Client: The target is an M48B family peptidase from Gammaproteobacteria.

Target sequence: MDSGNQVASKSSKYGKRLAKIAKALGNNINGTPVNYKVYMTSDVNAWAMANGCVRVYSGLMDMMNDNEIEGVLGHELGHVALGTRWLK

Starting binder: SRERRLVRYFRNERNLRRFGRQVRRYAIAIGLDPDEAERRFIRDARRGVRRAEERGDYEEFRRAIVRLYQAMAPYLFN

Structure prediction before any mutation:
């Protein structure tokens, strides 16, 4: 759920970077659709939910290149593939 | 630059402590002393910021933070 956060547009530099990362990681993991968005906030954070919502903060994107972010998110998506519960 | 931006980010005490709380959560998840892990991170990050500003090795500092976050991330995303 995106309440309380400004989502970067798909045409922004952050949106374009995340689109490339998402293409490399995929948008469906073991039958679960994966939805990627950038939140416009200076904090260094990212999270993923079992429902397939993946969120990356622009602050984290400012400090890492695309390959580094792909590595961060790839480890999280492995948990979805193994059926590991993330959140209630 | 990305690396100078990150050093500036950690020069701010609130940002340093916020990231330190993530280190603390990581320590709990892997069975380490969370107080010691957080204190050690804060001490080492302060030293890293000073060294980067004194010697210009900003990218070395950035890569260390990136490697740490990549290791922590599987244990922080719930």
């Amino acid at each position: 759920m995106d309440s309380g956060n400004q989502v970067a547009s798909k045409s922004s530099k952050y949106g374009k970077r995340l689109a490339k990362i998402a293409k490399a990681l995929g948008n469906n993991i073991n039958g679960t659709p994966v939805n990627y968005k950038v939140y416009m906030t200076s904090d260094v954070n990212a999270w993923a939910m079992a429902n397939g919502c993946v969120r990356v903060y622009s602050g984290l994107m400012d400090m890492m290149n695309d390959n580094e972010i792909e590595g961060v998110l790839g480890h999280e998506l492995g948990h979805v593939a193994l059926g590991t519960r993330w959140l209630k | 630059s990305r690396e100078r931006r990150l050093v500036r980010y950690f020069r701010n005490e609130r940002n340093l402590r916020r990231f330190g709380r993530q280190v603390r959560r990581y320590a709990i998840a892997i069975g380490l002393d969370p107080d010691e892990a957080e204190r050690r991170f804060i001490r080492d990050a302060r030293r890293g910021v000073r060294r980067a500003e004194e010697r210009g090795d900003y990218e070395e500092f950035r890569r260390a933070i990136v490697r740490l976050y990549q290791a922590m991330a599987p244990y922080l995303f719930n």

Consultant: All structures here, and all verdicts on whether a change strengthens, weakens or preserves binding, are computed rather than measured.

Client: Hypothetically, would F77P make the starting binder worse at binding the target or better?

Consultant: Neither, by prediction. In the binder's terminal loop, F77 rests against target A46, W47 and E76, whereas proline holds no lasting contact. Binder Y69 gains contact with target V44, and binder N78 with target W47, which may compensate. The starting binder remains the template, the best design so far, on which each change is made.

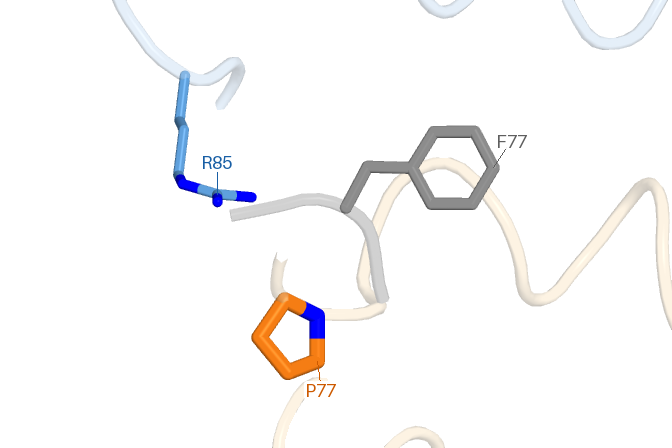
F77P near target R85, with the old binder laid onto the new pose, the old side chain gray, the new one orange and the target blue. Dashes in these pictures mark polar contacts in a single prediction; only those that persist from model to model count as bonds in the text.

Client: Compared with the template, does the I65N design have improved binding?

Consultant: No, predicted binding is on a par. I65, in the binder's fourth helix, lies against target M63, and polar asparagine gives that up. Binder R2 also loses target D62, but binder F19 meets target V44 and the backbone of binder P74 hydrogen-bonds to target H79. The isoleucine contact seems dispensable, though the template stays unchanged.

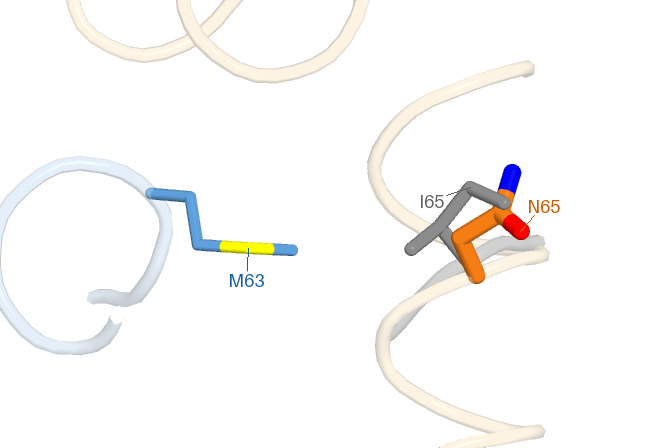
I65N beside target M63.

Client: How does R2Y change affinity for the target?

Consultant: It probably leaves it unchanged in the model, so R2 stays. Both side chains reach from the first helix to target D62, M63, M64 and N65. Tyrosine replaces a close approach of like charges with a hydrogen bond to target R17, and binder F19 picks up target V44, yet this attractive chemistry brings no clear advantage.

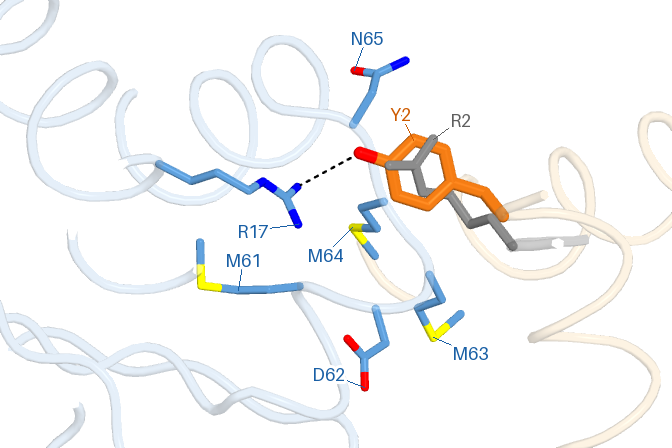
R2Y with target R17 and M61 through N65.

Client: Does the Y58A design bind the target less well than the template?

Consultant: No, it is predicted to bind better. Neither residue at this fourth-helix position keeps contact with the target, so the contacts don't explain the gain. Y58A enters the template.

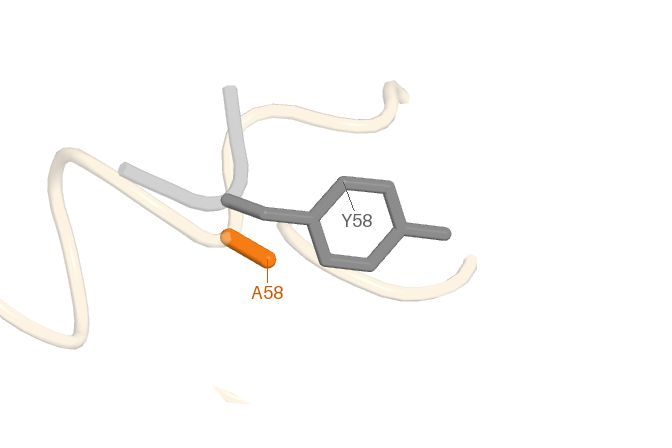
Y58A, with no target residue near enough to draw.

Client: Would R5K, R47E and N78Q together make binding worse or better?

Consultant: Better, the predictions say. In the first helix, R5 only grazes target D62 and M63, while K5 sits near the similarly charged target K13. Binder position 47, in the third helix, has no lasting contact either way. At the binder's tail, N78 brushes target A48, H79 and R85, and Q78 brushes A48 and M49. These contacts offer no clear explanation, and no single change can take the credit. All three are carried forward.

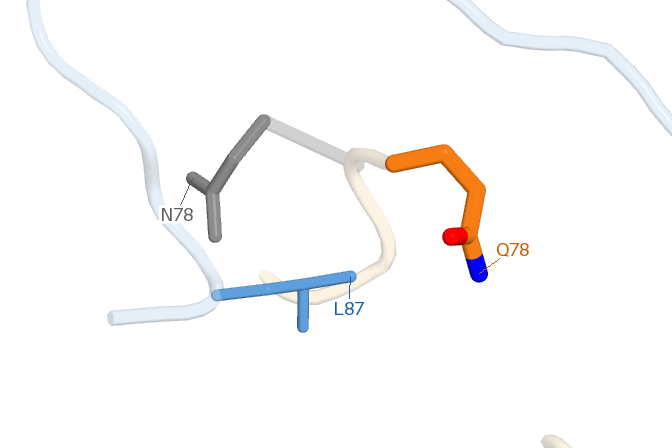
N78Q near target L87, with the old binder laid onto the new pose.

Client: Against the template, does combining Y9L, V66Y and F77H improve binding?

Consultant: No, predicted binding declines sharply. In the template, first-helix Y9 contacts target V44 and M63, fourth-helix V66 contacts target M64 and E68, and loop residue F77 contacts target A48, E76 and H79. The new design cannot be placed reliably, so its contacts are unknown. Disturbing three packing sites at once may be too much, but the blame cannot be divided. None is kept.

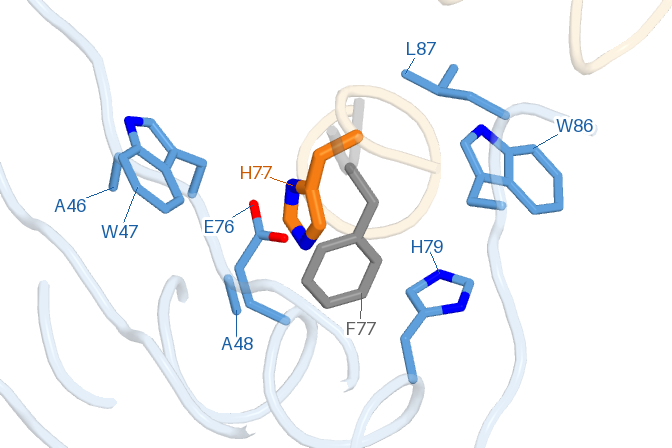
F77H laid onto the earlier design's pose, with target residues including A46, W47, A48, E76 and H79.

Client: What does V66I do to affinity?

Consultant: It probably lowers it, by the computation. Isoleucine still meets target M64 and E68, but binder Q70 loses its hydrogen bond to the backbone of that E68. The site may be snug enough that one extra carbon nudges the fourth helix. Valine stays.

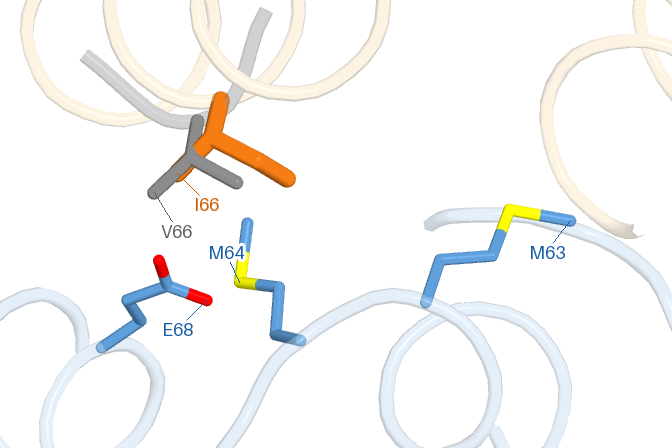
V66I with target M63, M64 and E68.

Client: Does the design with R2K, A29G and R62K bind less well than the template?

Consultant: Yes, less well, as modelled. Binder K2 remains near target R17, M63 and M64, but loses arginine's contact with N65 and its hydrogen bond to the M64 backbone. In the fourth helix, K62 keeps the salt bridge to target E68 but drops the bond to the target M63 backbone. Second-helix position 29 has no lasting contact either way, though glycine could loosen the helix.

Elsewhere, binder Q70 gains target V72, and binder K5 is no longer close to target K13. The lost backbone bonds are a plausible cause, but this design isolates nothing. The template stands.

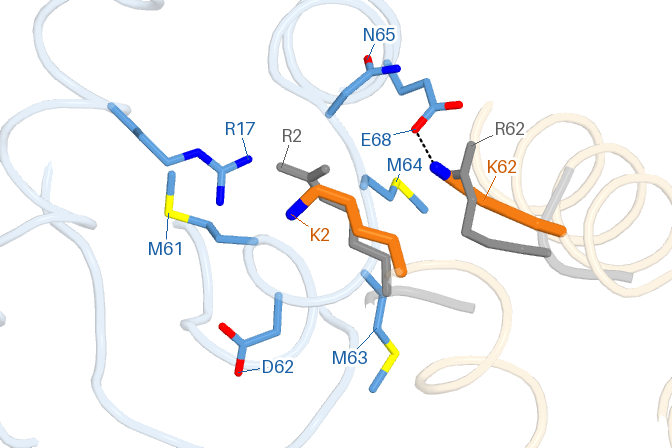
R2K and R62K with target R17, M61 through N65, and E68.

Client: Hypothetically, would K5F weaken binding or strengthen it?

Consultant: Neither is expected. Phenylalanine removes the positive charge near target K13 and lies against target G59, D62 and M63. Binder I65 gains contact with that methionine while binder Y9 loses it. Extra packing from the first helix apparently adds little overall, and K5 stays.

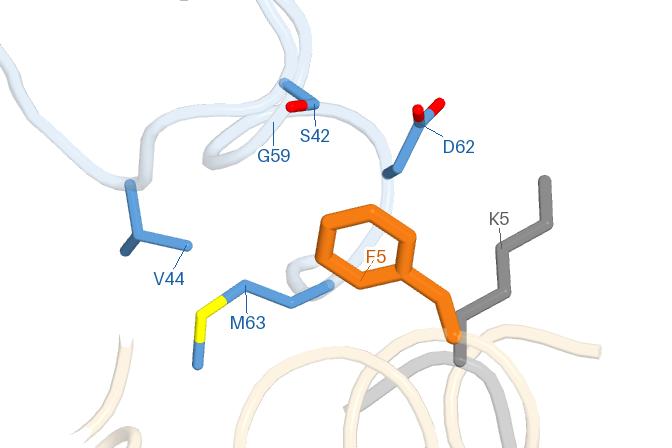
K5F with target S42, V44, G59, D62 and M63.

Client: Compared with the template, is binding improved by Q70R?

Consultant: No, computed binding is about level. This fourth-helix position trades its hydrogen bond to the target E68 backbone for packing against target G71 and V72, while binder P74 gains target H79. The new contacts may offset the lost bond. Q70 is retained.

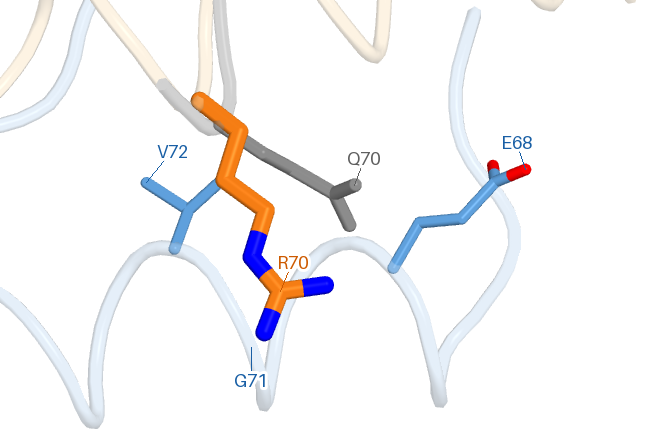
Q70R with target E68, G71 and V72.

Client: How does R2E affect affinity?

Consultant: It probably lowers it, according to the prediction. A negative charge might seem to suit target R17, but glutamate forms no salt bridge there. It keeps only target M63, losing M64, N65 and the hydrogen bond to the M64 backbone. Since tyrosine is tolerated, covering this stretch seems to matter more than complementing the nearby charge. R2 stays.

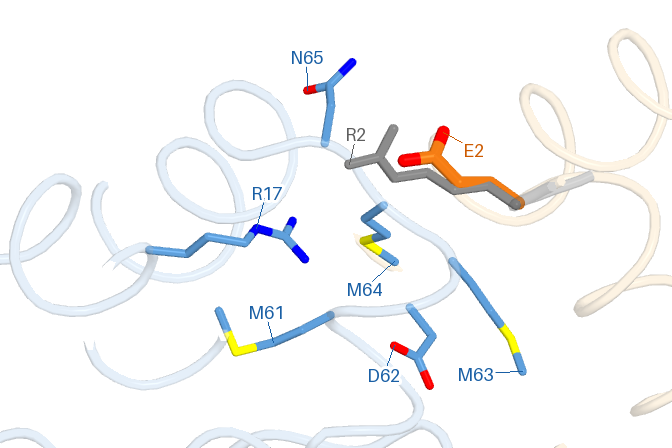
R2E with target R17 and M61 through N65.

Client: Does the R62Y design bind less well than the template?

Consultant: Yes, far less well in the model. Binder R62 both pairs with target E68 and hydrogen-bonds to the target M63 backbone. With tyrosine, no trustworthy arrangement of the complex emerges. A rigid, neutral ring cannot supply the salt bridge and may fit poorly, so the template keeps arginine.

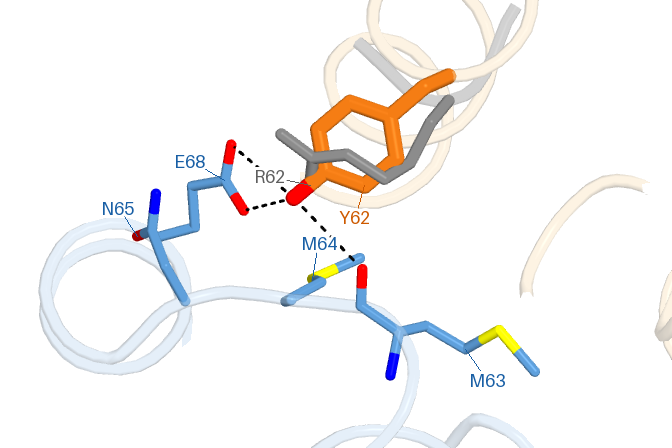
R62Y with target M63, M64, N65 and E68.

Client: Would L76Y make this a worse binder or a better one?

Consultant: Worse, by prediction. L76, at the end of the fourth helix, has no persistent target contact, and tyrosine merely skims target W86. That doesn't account for the decline. Leucine stays.

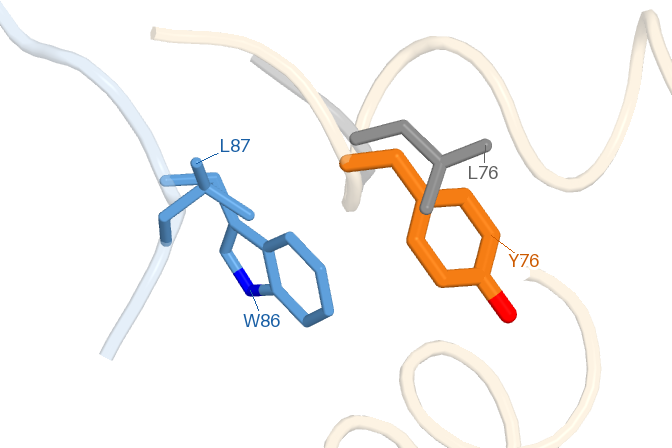
L76Y near target W86 and L87.

Client: Relative to the template, does N15G improve binding?

Consultant: Yes, predicted binding improves. Neither residue at this second-helix position steadily touches the target, so the contacts give no reason. Glycine might ease the local backbone geometry, but that is conjecture. N15G joins the template.

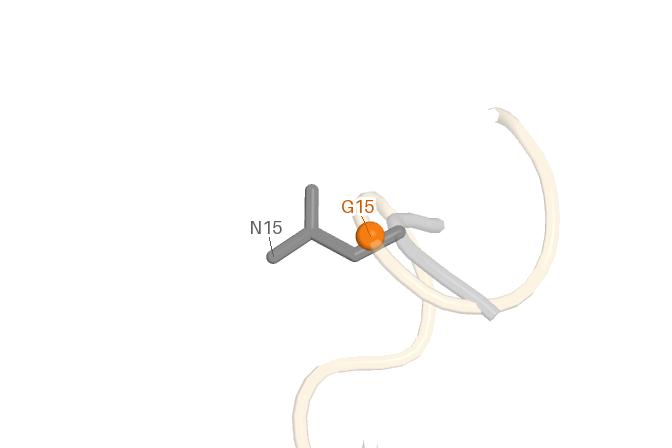
N15G, with no target residue near enough to draw.

Client: How does R62K on its own change affinity?

Consultant: It probably lowers it, and the computed drop is large. Lysine preserves the salt bridge to target E68 but loses the hydrogen bond to the target M63 backbone. Together with R62Y, this suggests the site needs arginine's branched guanidinium group, which can serve both partners at once. The contacts don't explain why the earlier combination containing R62K, on a different template, suffers less. R62 stays.

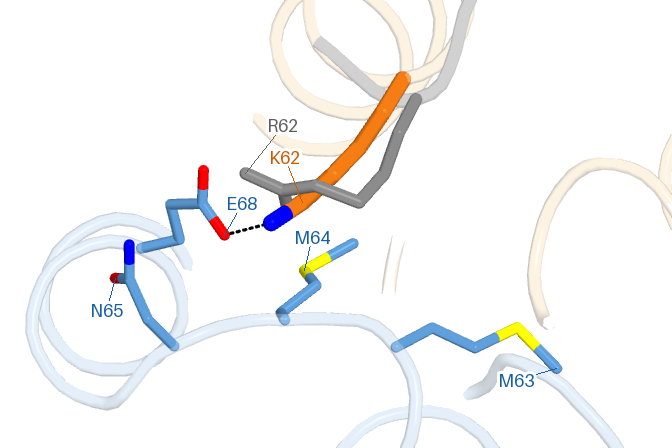
R62K with target M63, M64, N65 and E68.

Client: Does F77P, made on the current template, bind less well than that template?

Consultant: No, it is expected to bind better. Proline again gives up target A46, W47 and E76, and binder Y69 again gains target V44, this time losing a hydrogen bond to target N45. Binder K5 now settles against target D62 and forms a salt bridge. The starting binder, where F77P is neutral, lacks that lysine, which may explain the difference, although other positions differ too. F77P is kept.

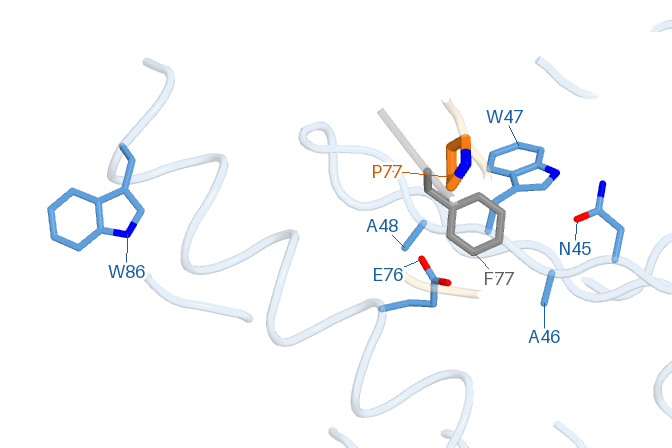
F77P with target N45 through A48, E76 and W86.

Client: Which design is best overall?

Consultant: The one carrying R5K, N15G, R47E, Y58A, F77P and N78Q. It is predicted to bind far better than the starting binder, with a confidently modelled interface.

Final binder: SRERKLVRYFRNERGLRRFGRQVRRYAIAIGLDPDEAERRFIRDAREGVRRAEERGDAEEFRRAIVRLYQAMAPYLPQ

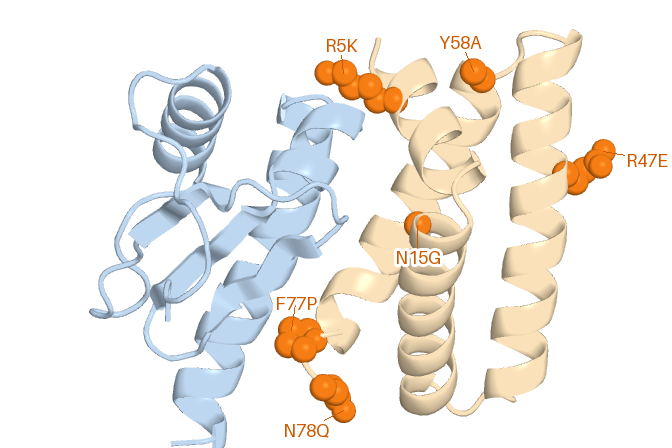
The whole final complex, with the target pale blue, the binder pale orange and side chains that differ from the start as orange spheres.

Client: What does this target want from a binder?

Consultant: The predictions favor a close fit around target M63, M64 and E68, including hydrogen bonds to their backbone. The clearest preference is arginine at binder position 62. Position 2 suits a large side chain that covers target M63 through N65, either arginine or tyrosine. Position 66 prefers compact valine, while position 70 accepts glutamine or arginine. Lysine at position 5 can pair with target D62, though phenylalanine does equally well on an earlier template.

Around these, the final model places binder L6, Y9, F19 and Y69 across the hydrophobic target residues V44, L60, M63, M64 and V72. Binder R18 pairs with target D43, binder Q22 and Y69 bond to the backbones of target V44 and A46 respectively, and binder P74 meets target H75. None of these binder residues is changed alone, so their importance is inferred from the structure.

The predictions disfavor lysine or tyrosine at binder position 62, glutamate at 2, isoleucine at 66, tyrosine at 76, and the combination of Y9L, V66Y and F77H. They favor alanine at 58, glycine at 15 and, with the other retained changes in place, proline at 77, even though none of these holds a lasting contact with the target.